Researcher: The target is a bacterial YCII-related domain-containing protein: MKVIAIMNYIQDKEKLQVTWPAHLLYRQGFLEDGRLRAAGPFADELGALWTLEVETVDEAETIVKGDPLAEAGVCVSSKLYPLGPVVVSPVKVPI

The starting design is an 84-residue minibinder: SKQVVVKISEDGKLVPPDSPGIGILVVFEEDETLEEAIETLSELISDFEEVISRIKDEKLRKRVRELARILVKGRLRLIEEALQ

The predicted pose of the binder on its target:
């Protein structure tokens, strides 16, 4: 299943930069195993968006909360948007 | 098929994966056909459209829309380079 995760960072660029190498190493593993499909910072650099391919929403939450940015208090909040086929929609019309 | 990770800047250029701050990471399959690459791009657009429609905060929606535009542009750049 696909999950879009939106993360917010503190306004402390120095702390972000100090923690960033650990964050990159953590992220690299999920990029290589295919669970992280896209990642990028917002233009204001106070947050990021990830696209995840995972089995469950709980897996996505565990991945996001295990980030060194989250553990260091740099990532102060996150929101998950599960995506996928409409499970109970009786009408699916291609346009 | 292999997944290769690249970092894409706001202007759609490749940057080193270990760069701090700015850049977009995009996963693609190295052995994607053109048809598969177009389908993957279409899915990316559809996924962002769904999330944007579910975001009620106008400020967040604008942030996500801007990032989505950069990701789509970066994906197109990667497809162009892979077709050489």
């Amino acid at each position: 299943m696909k999950v879009i995760a939106i993360m917010n960072y503190i306004q402390d660029k120095e702390k972000l930069q100090v923690t960033w190498p650990a964050h990159l190493l953590y992220r690299q593993g999920f990029l290589e195993d295919g669970r992280l499909r896209a990642a990028g910072p917002f233009a204001d650099e106070l947050g990021a968006l990830w696209t995840l391919e995972v089995e469950t929403v709980d897996e996505a939450e565990t991945i996001v909360k295990g980030d060194p940015l989250a553990e260091a208090g740099v990532c102060v909040s996150s929101k998950l948007y599960p995506l996928g086929p409409v499970v109970v929609s009786p009408v699916k019309v291609p346009i | 098929s292999k997944q290769v990770v690249v970092k894409i800047s706001e202007d759609g250029k490749l940057v080193p994966p270990d760069s701090p701050g700015i850049g977009i990471l995009v996963v693609f399959e190295e052995d994607e056909t053109l048809e598969e690459a177009i389908e993957t791009l279409s899915e990316l657009i559809s996924d962002f459209e769904e999330v944007i429609s579910r975001i009620k905060d106008e400020k967040l929606r604008k942030r996500v829309r801007e990032l989505a535009r950069i990701l789509v542009k970066g994906r197109l750049r990667l497809i162009e380079e892979a077709l050489q």

How does it sit?

Modeller: All structures and binding effects here are predicted by computation, not measured. The binder's third strand pairs with a target strand, L25 and V27 forming backbone hydrogen bonds to target A39 and R37. Its first helix covers target I4, L49, Y81 and L83, with salt bridges to target K2. Its second helix rests against target F42 and L49.

Researcher: The first trial is R to E at position 63, in the second helix. What happens?

Modeller: Computed binding goes down. Binder R63 lies against target F42 and forms a salt bridge with target D44. Glutamate would put like charges together, a possible cause, but the variant cannot be placed reliably enough to tell.

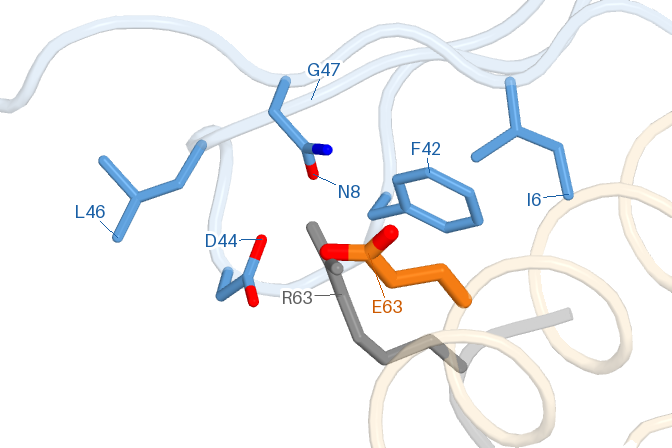
R to E at position 63, overlaid on the earlier pose near target F42 and D44, with the old side chain gray, the new orange and target residues blue. Only one of the repeated predictions is pictured each time, with dashes for its possible hydrogen bonds; a bond that most other predictions lack is treated as absent in the text.

Researcher: And L to Q at position 67, a turn further along?

Modeller: It ranks lower than the start. The leucine covers target G40, F42 and L49, a nonpolar patch that probably suits a polar amide poorly. The variant's own placement is uncertain.

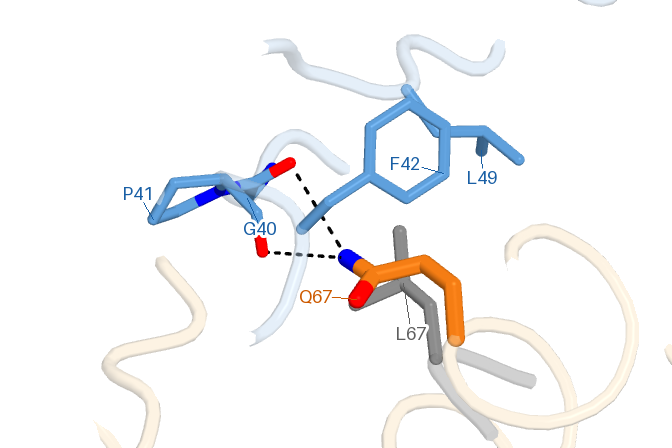
L to Q at position 67, with target G40, F42 and L49.

Researcher: What about D to M at position 47, in the first helix?

Modeller: Computed binding goes up sharply, making this the current lead. Aspartate pairs with target K2 and touches L83. Methionine gives up the salt bridge but contacts target K2, I4, T51 and L83, suggesting that flexible, nonpolar bulk is worth more here than charge. Binder L60 also gains target F42, while binder V51 loses L83.

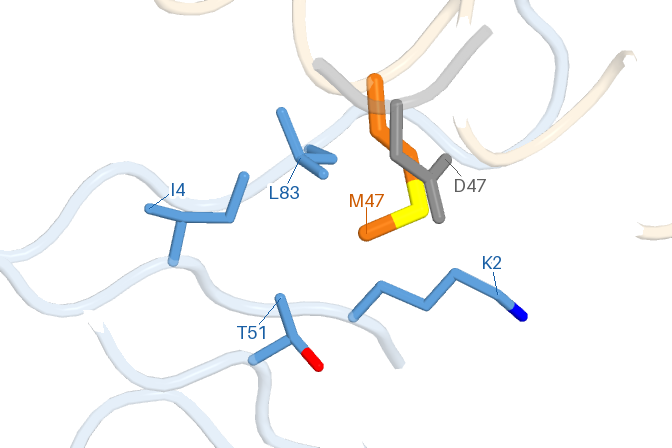
D to M at position 47, with target K2, I4, T51 and L83.

Researcher: How do Q to K at position 3 and I to V at position 24 fare together?

Modeller: The pair outperforms in silico and joins M47 in the current lead. In the first strand, Q3 only grazes target G34 and R37, whereas lysine settles against target D33 and G34. In the third, valine keeps isoleucine's contact with target G40, and nearby V27 gains target L31. Neither mutation can be credited alone.

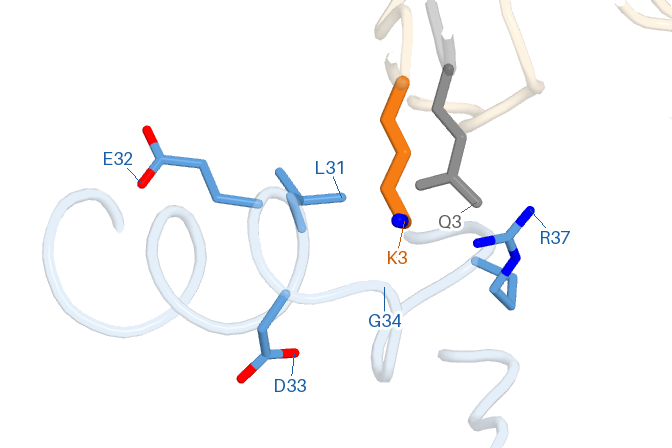
Q to K at position 3, with target D33, G34 and R37.

Researcher: What does R to E at position 63 do in this background?

Modeller: It is strongly disfavored by the calculation. The arginine still touches target F42 and bridges to D44, and the glutamate variant again has no dependable placement. Losing that pairing may contribute.

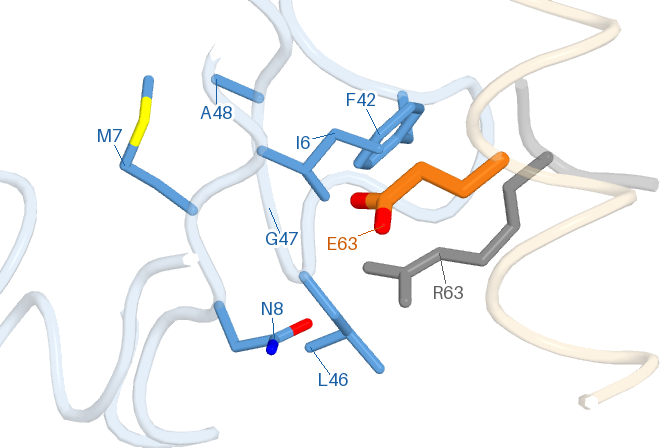
R to E at position 63, overlaid on the earlier pose near target F42 and L46.

Researcher: And I to M at position 22, in a loop?

Modeller: Computed binding holds about level. Isoleucine touches target E45, and methionine touches target P41 instead, apparently an even trade. The current lead keeps isoleucine.

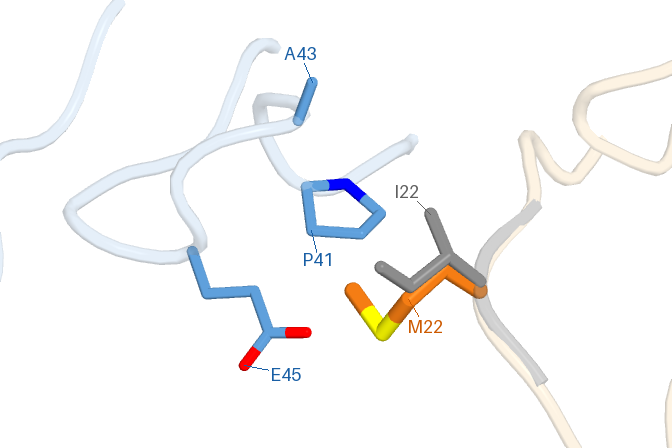
I to M at position 22, with target P41, A43 and E45.

Researcher: The next trial combines F to N at position 48 with E to D at position 49, both in the first helix.

Modeller: That ranks far lower. Binder F48 rests on target I4 and L49, and binder E49 brushes target K92; neither replacement holds a lasting contact. The second helix also loses contacts with target G40 and A38. Removing the ring from a nonpolar surface may matter, but the two mutations cannot be separated.

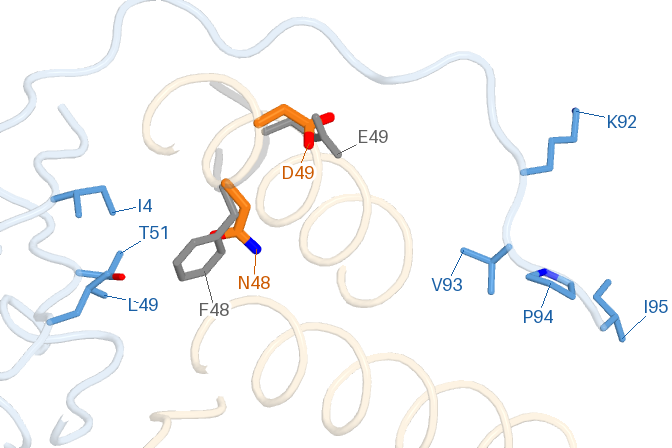
F to N at position 48 and E to D at position 49, with target I4, L49 and K92.

Researcher: What about S to P at position 46 with F to A at position 48?

Modeller: Computed binding drops steeply. The serine only skims target V87, and the variant has no trustworthy placement. Proline can disrupt a helix, and alanine offers little to cover target I4 and L49, so either could be responsible.

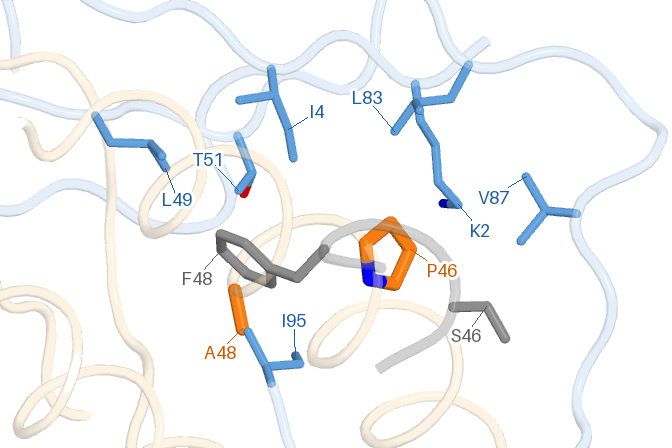
S to P at position 46 and F to A at position 48, overlaid on the earlier pose near target I4, L49 and V87.

Researcher: And V to F at position 51, in the same helix?

Modeller: It underperforms in silico. The ring keeps valine's contacts with target I4 and Y81 and adds I6. However, binder E43 loses its salt bridge to target K2, F48 leaves target I4, and R54 leaves target Y81. The extra bulk seems to displace its neighbors.

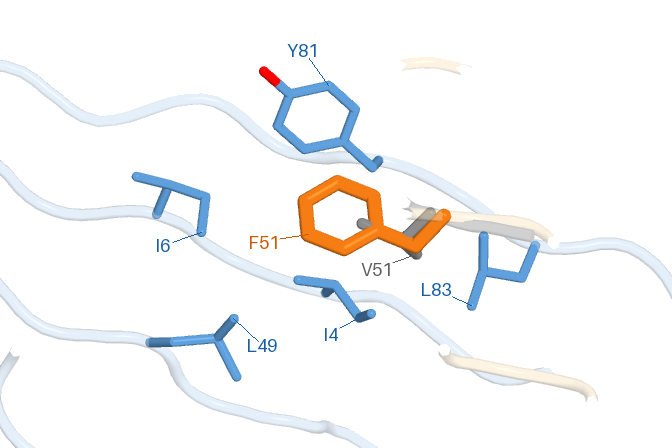
V to F at position 51, with target I4, I6 and Y81.

Researcher: How does F to I at position 48 fare?

Modeller: The calculation favors it, and it enters the current lead. Isoleucine keeps target L49 but gives up I4. Binder V5 gains target L31, L44 gains A38, and the salt bridge to target R37 passes from binder E29 to E43, while K3 and I22 lose contacts. The smaller side chain may let the binder settle better overall.

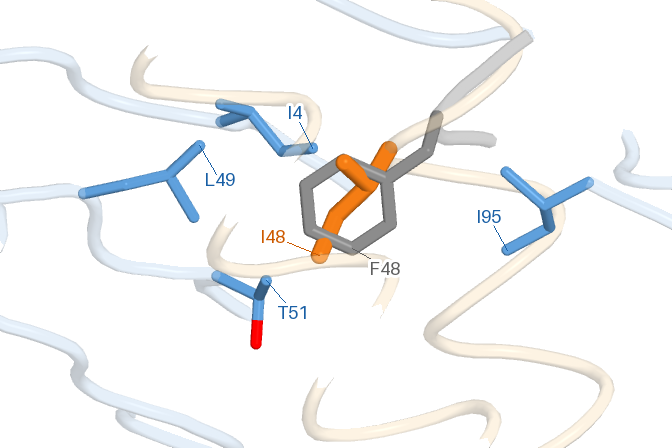
F to I at position 48, with target I4 and L49.

Researcher: And E to D at position 39, in the first helix?

Modeller: Computed binding is essentially unchanged. Neither acid makes lasting contact with the target, so shortening it probably matters little. Glutamate stays.

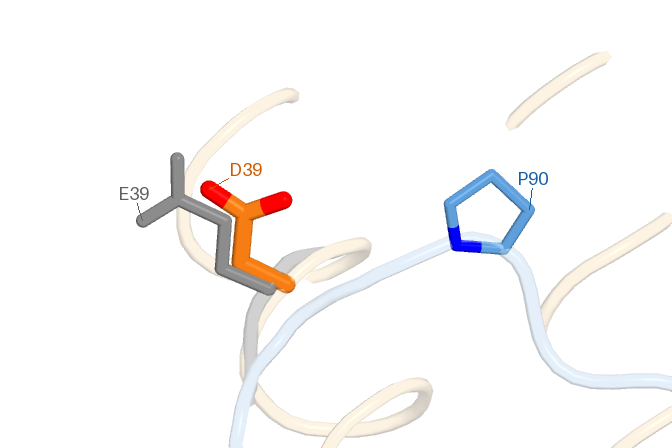
E to D at position 39, with target P90.

Researcher: What about S to V at position 42, a turn along?

Modeller: It ranks about the same. Valine turns serine's glancing touch on target V88 into a fuller nonpolar contact, but with no evident predicted benefit, so serine stays.

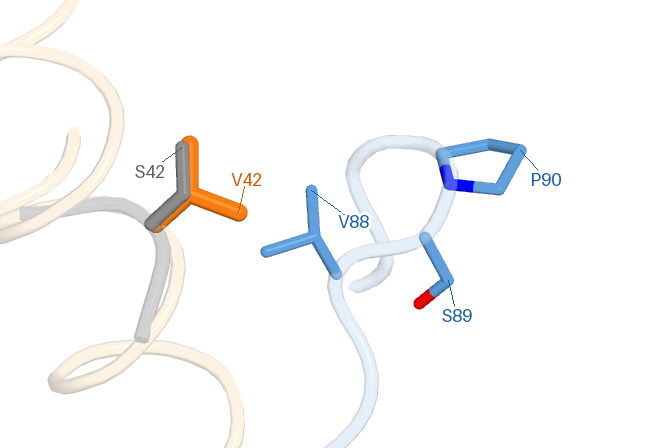
S to V at position 42, with target V88, S89 and P90.

Researcher: How does R to E at position 63 behave in the current lead?

Modeller: This time the calculation shows no clear preference, and arginine is retained. Glutamate still touches target F42 and D44 and hydrogen-bonds to the backbone of target A43. It brings a like charge near D44, but binder K59 takes over the salt bridge, which may compensate. The cost of this mutation appears to depend on the surrounding design.

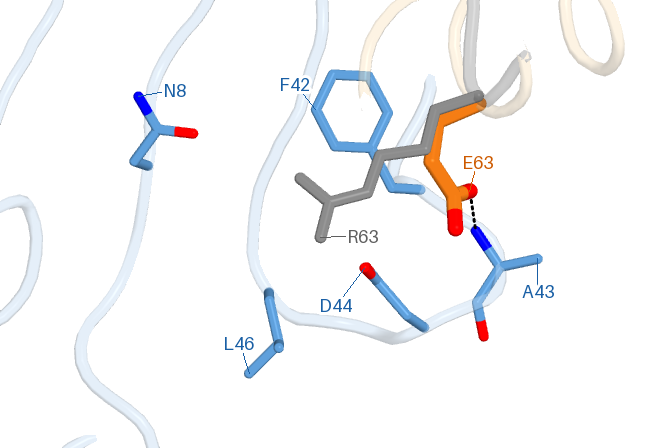
R to E at position 63, with target F42, A43 and D44.

Researcher: And I to K at position 48?

Modeller: It underperforms badly in silico. Isoleucine's contact is with nonpolar target L49, which offers lysine no charge partner. With no reliable placement for the variant, that explanation is tentative.

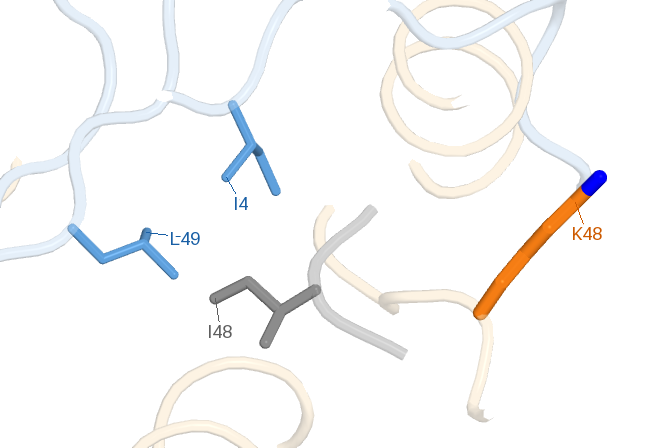
I to K at position 48, overlaid on the earlier pose near target I4 and L49.

Researcher: What about I to E at position 48?

Modeller: Computed binding stays roughly where it is, and isoleucine remains. Glutamate only brushes target I4 and L49, while binder L67 gains target L49 and I55 gains target Y81, perhaps making up the difference. Charge is therefore not ruled out here, and the contacts don't explain why lysine differs so much.

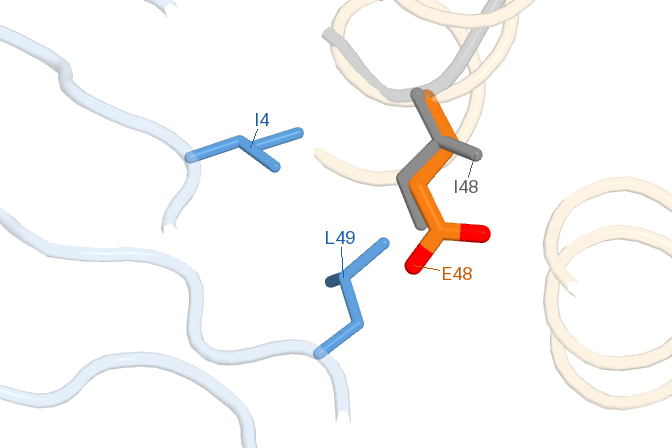
I to E at position 48, with target I4 and L49.

Researcher: And V to E at position 24 with R to K at position 75?

Modeller: The pair ranks much lower. Glutamate still touches target G40, and second-helix position 75 has no lasting target contact with either residue. Binder I55 and L67 gain contacts, but E43 loses its salt bridge to target R37, and L44 loses target A38 and T51. An acid beside the strand pairing may be unsettling, though neither mutation is isolated.

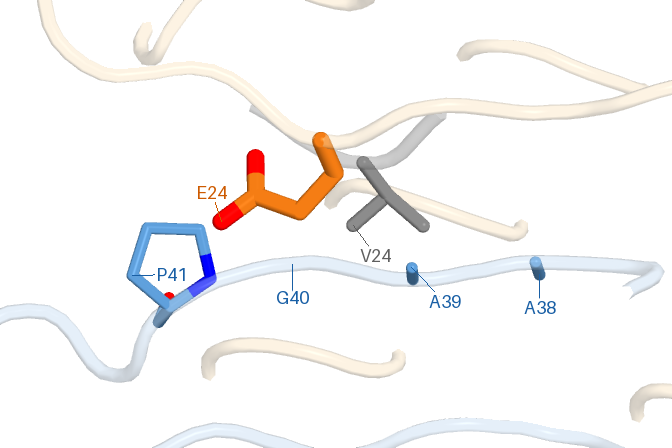
V to E at position 24, with target A39, G40 and P41.

Researcher: Which design is best overall?

Modeller: The one carrying K3, V24, M47 and I48, which ranks far higher than the start and has a confidently predicted interface: SKKVVVKISEDGKLVPPDSPGIGVLVVFEEDETLEEAIETLSELISMIEEVISRIKDEKLRKRVRELARILVKGRLRLIEEALQ

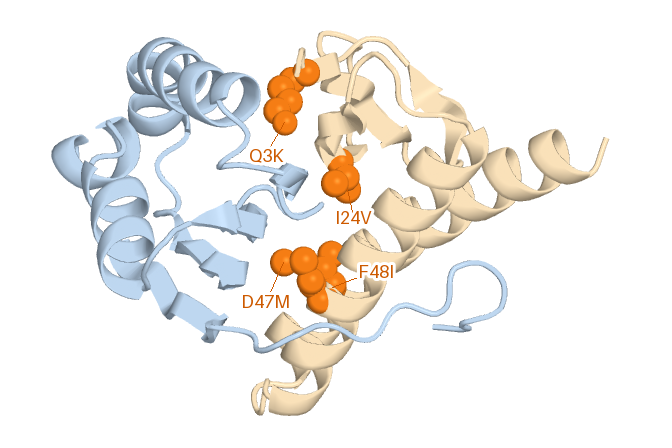
The final complex, with the target pale blue, the binder pale orange and side chains that differ from the start as orange spheres.

Researcher: What does this target want from a binder?

Modeller: The predictions favor a strand pairing with target R37 and A39, backed by helices covering the neighboring nonpolar surface. In the binder, they favor methionine over aspartate at 47, facing target K2, I4, T51 and L83; isoleucine over phenylalanine at 48, against target L49; and compact valine at 51. Leucine at 67 and a nonpolar residue at 24 suit the patch around target G40. Binder E43 pairs with target K2 and R37, and arginine at 63 is the safer partner for target D44, although glutamate is tolerated in one background.

They disfavor lysine at 48, a ring at 51 and glutamine at 67. Asparagine or alanine at 48, proline at 46 and glutamate at 24 deserve caution, though each appears only in a paired mutation. The substitutions tried at 22, 39 and 42 make little predicted difference.